# Single replacements in a nanobody against a bacterial NIPSNAP domain-containing protein

The target, a NIPSNAP domain-containing protein: MLRVIHAYHVKPGIDEEAFVEWLDSQLDEVTRRFGCVGRKTWVFLDGFEGTYDRHKDIRRPRYLNEAFWVGEEAANNFRQWLLSPEGEPLRRRWFDSITDHTVLRYVDYEPARVVTDD

The starting nanobody, numbered sequentially like the target: QVQLVESGGGLVQAGGSLRLSCTASGRLSDDVVMAWFRQAPGKEREFLATVYWSDGRAYYMDSVKGRFTISRDKGKNTVYLQMDSLKPEDTAVYYCTAAYPDSSSKQYWGQGTQVTVSS

Backbone model:
Amino acid sequence: MLRVIHAYHVKPGIDEEAFVEWLDSQLDEVTRRFGCVGRKTWVFLDGFEGTYDRHKDIRRPRYLNEAFWVGEEAANNFRQWLLSPEGEPLRRRWFDSITDHTVLRYVDYEPARVVTDD
Amino acid sequence: QVQLVESGGGLVQAGGSLRLSCTASGRLSDDVVMAWFRQAPGKEREFLATVYWSDGRAYYMDSVKGRFTISRDKGKNTVYLQMDSLKPEDTAVYYCTAAYPDSSSKQYWGQGTQVTVSS
């Protein structure tokens, strides 16, 4: 399973609560078309550095959009749809409203296996 | 946990049809997402279609849209892939998967079934 995380802040001057609610609803609807298994919006609580030290100068993402996909190709098809004319209204409002946007992609941890075909 | 067993693969002539089946051990929860993938030799695994177990809604990739139909039968605990108008490029091992929407990332795969389309 592929996990995709969008980390972001909302730009100054945007109604943050209304935007996040709009985005959460839109992503719930659209990602189902492309093999999304589940998704959730997370709000930052707090964070620590090193051995649990707090560091005030580190800017942390305010929000995460976390999504799980049946496979990488499914998630890639959603991204291609976002880049298409059909996805442009969602893509434009989404990415024009946020800052400090980072995308992280994770797969299941699978330890190296012994090769047995010798 | 859940075991998935694919069946219905085989050799078929171009233009022909096959129906693949994927039967799960035990009852699937309503929030499960079922999908079909395929992998041809030397290629990356390709996502084909998905069906939501709860409502039976299906979505297709462009490569198979109009030729393949995914469906499910809750009573038989089974997902199907009806493949029509088969082409030699559809030759692959076909895999069924069941994915659960939770933070544990539980996803189960079948062993695969070989489909060979001769020209």
């Amino acid at each position: 399973m592929l996990r995709v995380i969008h980390a972001y802040h909302v730009k100054p001057g945007i109604d943050e609560e209304a935007f996040v609610e709009w985005l959460d609803s839109q992503l719930d609807e659209v990602t189902r078309r492309f093999g999304c298994v589940g998704r959730k919006t997370w709000v930052f609580l707090d964070g620590f550095e090193g051995t649990y030290d707090r560091h005030k100068d580190i800017r942390r993402p305010r929000y995460l959009n976390e999504a799980f996909w049946v496979g990488e190709e499914a998630a890639n098809n959603f991204r291609q749809w976002l880049l298409s004319p059909e996805g442009e209204p969602l893509r434009r409002r989404w990415f024009d409203s946020i800052t400090d946007h980072t995308v992280l992609r994770y797969v299941d941890y699978e330890p190296a296996r012994v090769v047995t075909d010798d | 946990q859940v075991q998935l067993v694919e069946s219905g693969g085989g050799l078929v002539q171009a233009g022909g049809s096959l129906r693949l089946s994927c039967t799960a051990s035990g009852r699937l929860s309503d929030d499960v997402v079922m999908a079909w993938f395929r992998q041809a030799p030397g290629k990356e695994r390709e996502f084909l279609a998905t069906v939501y177990w709860s409502d039976g809604r299906a979505y297709y990739m462009d490569s198979v849209k109009g030729r393949f139909t995914i469906s499910r039968d809750k009573g038989k605990n089974t997902v199907y892939l009806q493949m029509d108008s088969l082409k030699p490029e559809d030759t692959a091992v076909y895999y069924c998967t069941a994915a659960y929407p939770d933070s544990s990332s539980k996803q189960y795969w079948g062993q695969g079934t070989q489909v060979t389309v001769s020209s």

All structures and binding effects here are a model's predictions, and none was measured.

## Q to V at position 107

Replacing Q with V in CDR3 made predicted affinity much lower than in the reference, the best design so far. Q107 had hydrogen-bonded to the backbone of target M1 and V70 and rested against M1. Valine's side chain cannot form such bonds, and the mutant could not be placed reliably.

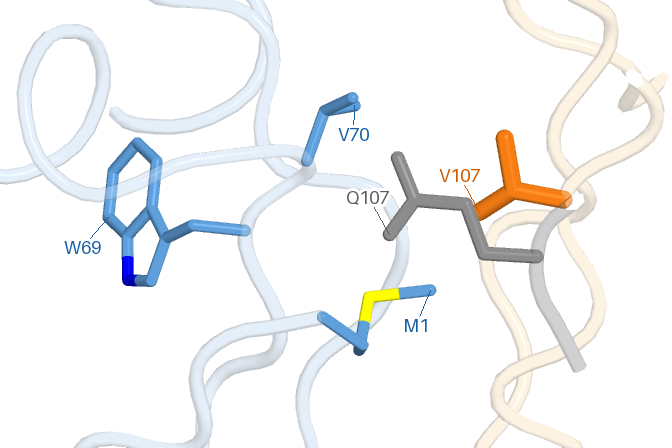
Q to V at 107, with the old side chain gray, the new one orange, and target M1, W69 and V70 blue. In every panel, a dashed line is a polar contact in that particular model; the description keeps to bonds found in a majority of the models.

## Y to F at position 59

With F for Y in CDR2, the mutant underperformed in silico. Y59 had lain against target R32 and R33. Phenylalanine kept the ring, yet the binding mode became uncertain, suggesting that the hydroxyl mattered.

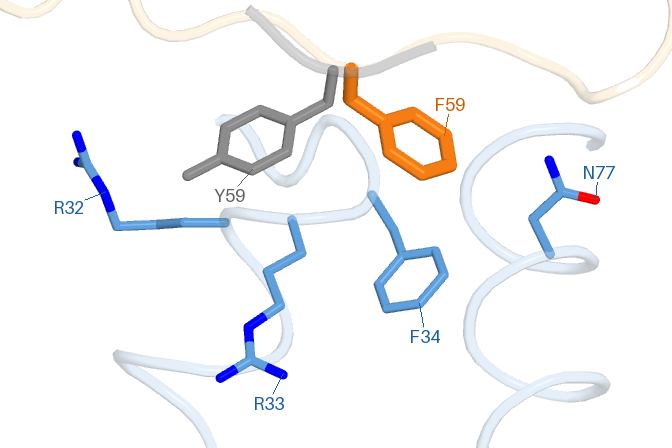
Y to F at 59, with target R32, R33, F34 and N77.

## V to S at position 33

The modelled interaction got far weaker when S replaced V in CDR1. V33 had made a hydrophobic contact with target V37, for which small, polar serine was probably a poor substitute. No dependable pose emerged.

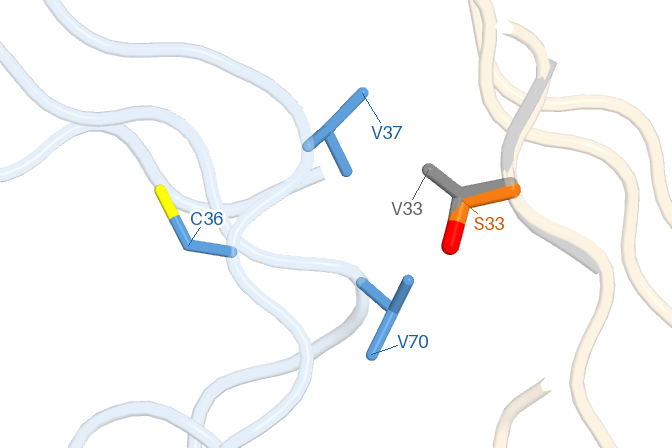
V to S at 33, overlaid on the earlier pose, with target C36, V37 and V70.

## A to T at position 58

This CDR2 mutant was predicted to bind worse. A58 had no consistent contact with the target, so the contacts did not explain why threonine left the complex uncertain.

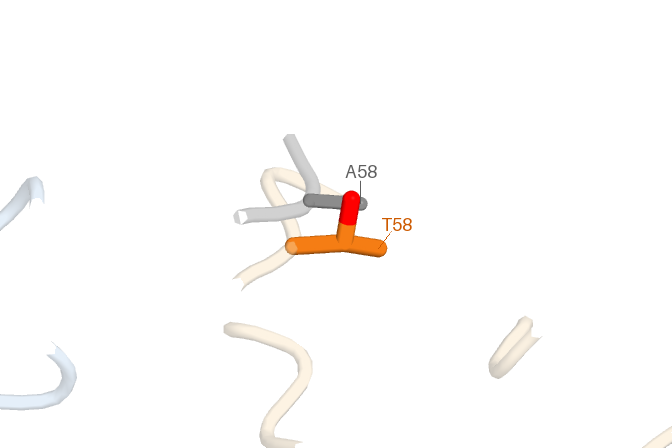
A to T at 58, with no target residue near enough to draw.

## Q to L at position 107

Leucine at 107 underperformed badly in silico, and its placement was unreliable. Although closer to glutamine in size than valine, it likewise lacked a polar group for the backbone of target M1 and V70.

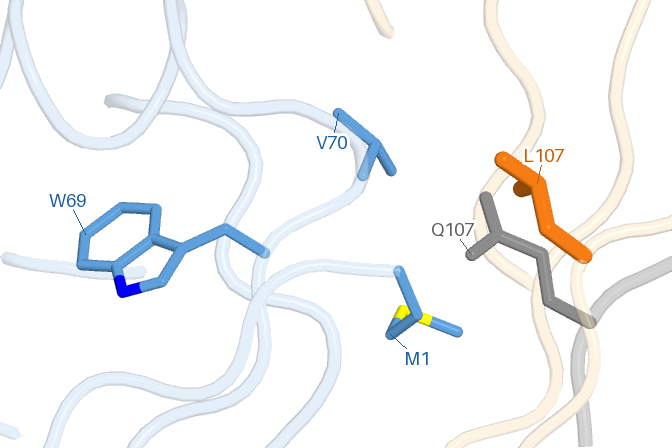
Q to L at 107, with target M1, W69 and V70.

## D to G at position 55

Predicted affinity was lower with G in place of D in CDR2. D55 had formed a salt bridge with target R32. Glycine removed that charge, which probably helped unsettle the pose.

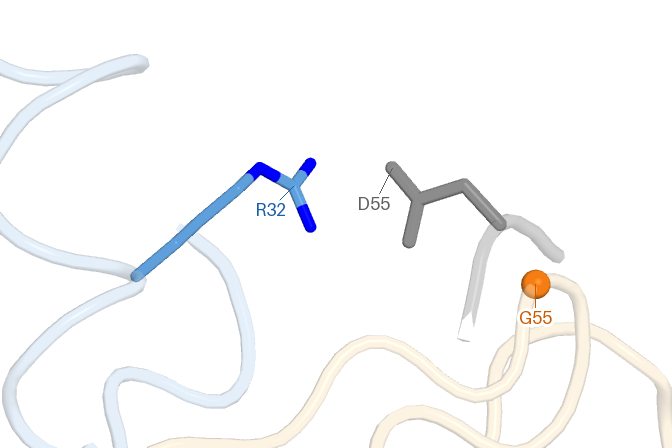
D to G at 55, with target R32.

## Y to V at position 52

Swapping Y for V in CDR2 weakened the modelled interaction. Y52 had leaned on target R32 and hydrogen-bonded to the backbone of R32 and C36. Valine, short and nonpolar, kept no lasting contact. The binder also lost the D55 salt bridge and A35's contact with target V70, so the tyrosine may have steadied its surroundings.

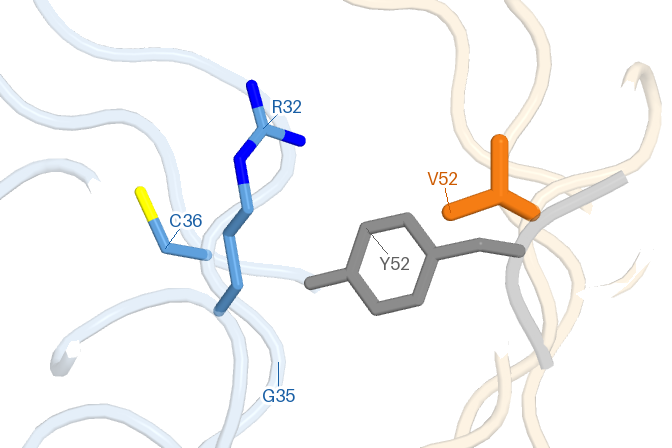
Y to V at 52, with target R32, G35 and C36.

## Q to I at position 107

The isoleucine mutant was predicted to bind far worse. Once again, a hydrocarbon side chain replaced glutamine's hydrogen-bonding amide and no trustworthy pose resulted. The shared problem appeared to be lost polarity more than shape.

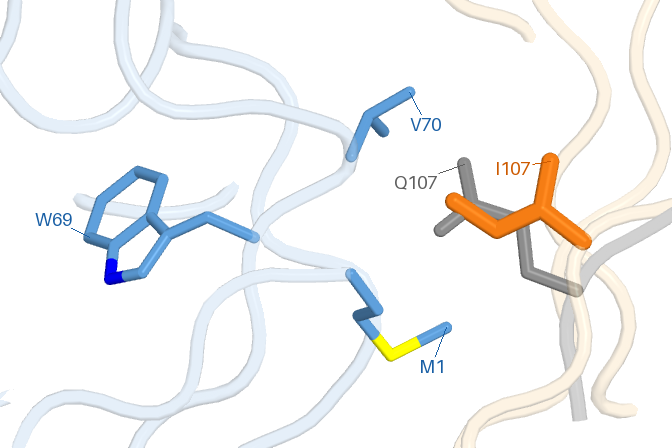
Q to I at 107, with target M1, W69 and V70.

## R to K at position 57

With K for R in CDR2, the mutant outperformed the reference in silico and took its place. R57 had no persistent target contact, and K57 only grazed target R32. Both side chains are positive, and so faint a contact did not explain the gain.

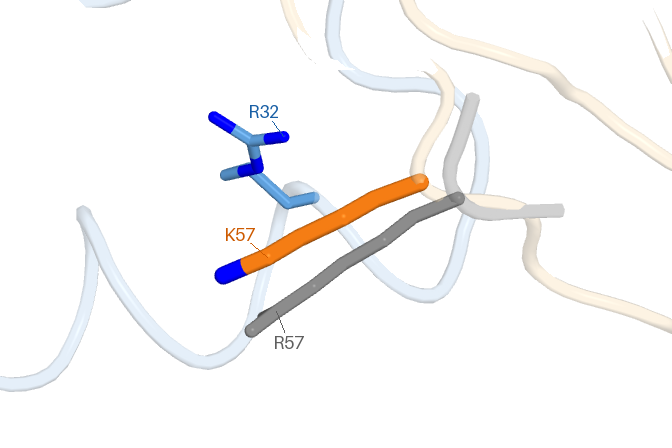
R to K at 57, with target R32.

## Y to F at position 59, alongside K57

On the new reference, this replacement again lowered predicted affinity. The ring moved from target R32 and R33 to F34 and N77, while binder F47 and M61 lost contact with F34. Despite some new contacts, binder R45 lost the salt bridge it had in the reference with target E73, and binder E46 came near that like charge. The hydroxyl may have helped keep the ring beside the arginines.

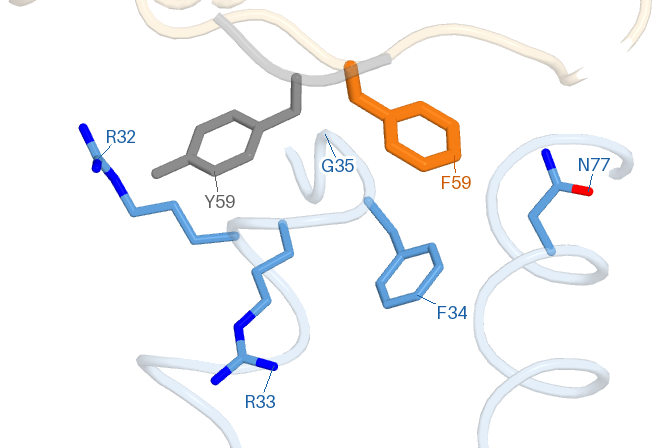
Y to F at 59, with target R32, R33, F34, G35 and N77.

## S to G at position 103

Replacing S with G in CDR3 left predicted affinity about the same, so serine stayed. The backbone of S103 had bonded to target R3 in the starting design, but neither this reference nor the mutant held a regular contact there.

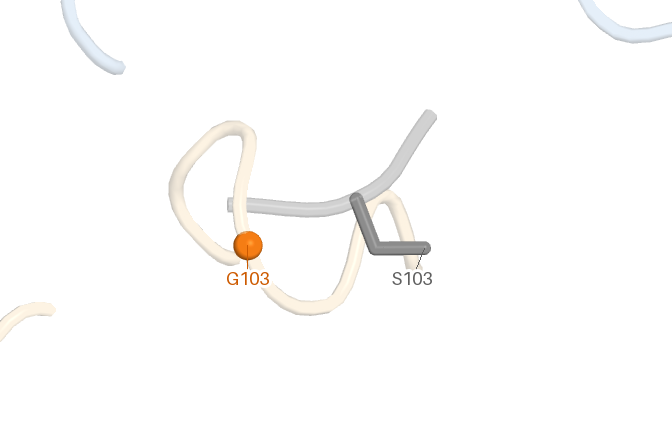
S to G at 103, with the old binder overlaid on the new pose and no target residue near enough to draw.

## Y to A at position 100

The modelled interaction got stronger with A for Y in CDR3, and this mutant became the reference. Both residues only brushed target M1 and V37, and binder Q107 stopped resting against target V70. The ring seemed dispensable, though the contacts gave no clear reason for the improvement.

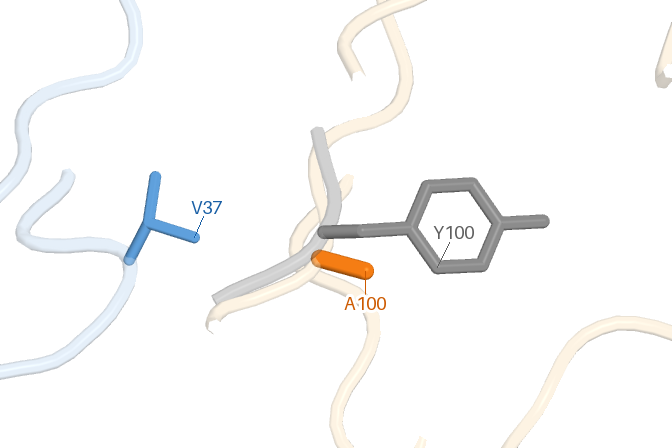
Y to A at 100, with target V37.

## Q to E at position 107

Glutamate at 107 was predicted to bind better and was carried forward alongside K57 and A100. It kept a hydrogen bond to the backbone of target M1, lost the one to V70, and lay against V70 instead of M1. Binder T97 and W109 took over from A35 and F47 at target V70, and binder A99 gained contact with M1.

Unlike the three hydrophobic replacements, glutamate preserved glutamine's reach and a polar tip. Its negative charge may also have suited the amino terminus at target M1.

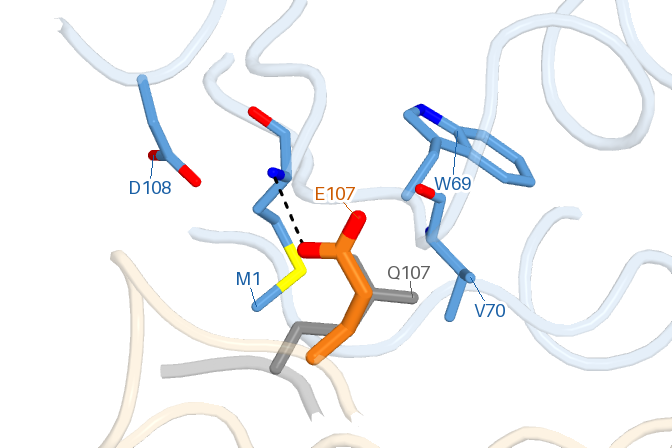
Q to E at 107, with target M1, W69, V70 and D108.

## T to N at position 50

Predicted affinity was far lower when N replaced T in CDR2. T50 had sat against target G35, whereas N50 hydrogen-bonded to the backbone of R32. Binder F47 and P101 picked up target G35 and G38, respectively, but F37, R45 and F47 all lost their packing against target E73. The new bond apparently came at the expense of the framework's fit.

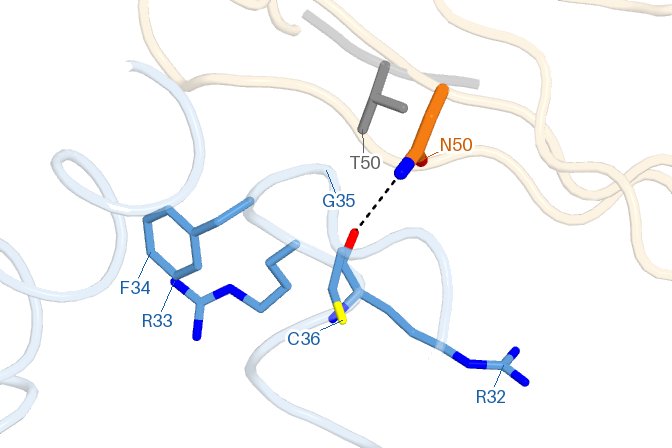
T to N at 50, with target R32, R33, F34, G35 and C36.

## T to H at position 50

Histidine also fell far short of the reference in silico. It bonded to the backbone of target R32 and G35 and pressed against F34 and G35, while binder E107 gained packing against target M1. However, binder R45 lost its packing and salt bridge with target E73, and M61 lost target F34. Both replacements at 50 suggested that a longer side chain shifted the framework out of position.

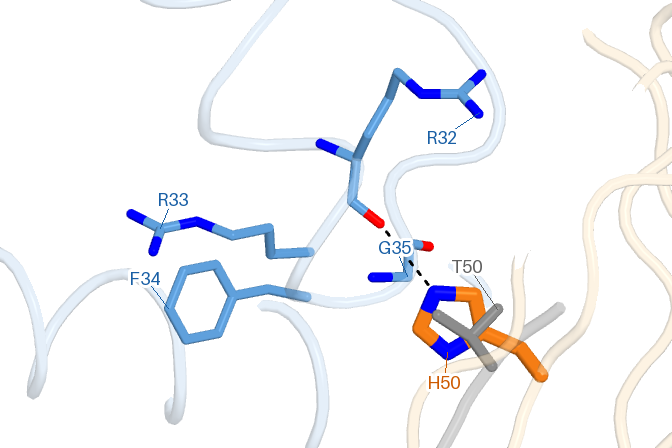
T to H at 50, with target R32, R33, F34 and G35.

## A to Y at position 99

With Y for A in CDR3, the modelled interaction became much weaker. A99 had nestled against target M1 and V37. Tyrosine was probably too bulky for that space, and the model could not dock the mutant with confidence.

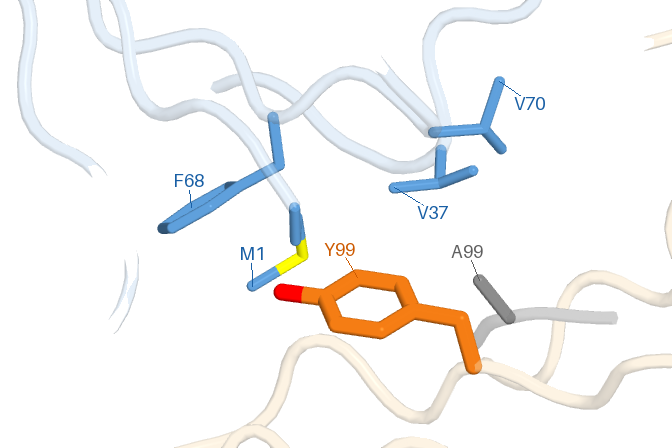
A to Y at 99, with target M1, V37, F68 and V70.

## The final design

The best design combined R to K at position 57, Y to A at position 100 and Q to E at position 107. It was predicted to bind far better than the starting nanobody, through a confidently modelled interface.

Its sequence: QVQLVESGGGLVQAGGSLRLSCTASGRLSDDVVMAWFRQAPGKEREFLATVYWSDGKAYYMDSVKGRFTISRDKGKNTVYLQMDSLKPEDTAVYYCTAAAPDSSSKEYWGQGTQVTVSS

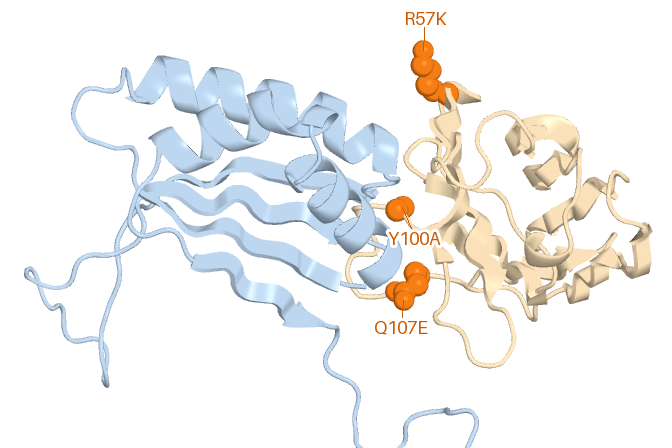
The final complex, with the target pale blue, the binder pale orange, and the side chains of K57, A100 and E107 as orange spheres.

## What this target wants from a binder

Around target R32, the predictions favored tyrosine at binder position 52 to reach the backbone, aspartate at 55 for the salt bridge, and tyrosine over phenylalanine at 59. At target M1, they favored a long, polar side chain at binder position 107, with glutamate ahead of glutamine and branched hydrophobic residues far behind.

Near target G35 and V37, compact binder residues did best in silico: valine at 33, threonine at 50 and alanine at 99. Binder F37, R45, F47, M61, T97 and W109 covered the patch formed by target F34, V70, E73, A74 and N77, though none was replaced directly. Lysine at 57, alanine over threonine at 58, and alanine at 100 were preferred for unclear reasons.

Above all, the predictions argued against a nonpolar residue at 107, serine at 33, bulk at 99, and extra hydrogen bonds at 50 that cost the framework its contacts with target E73.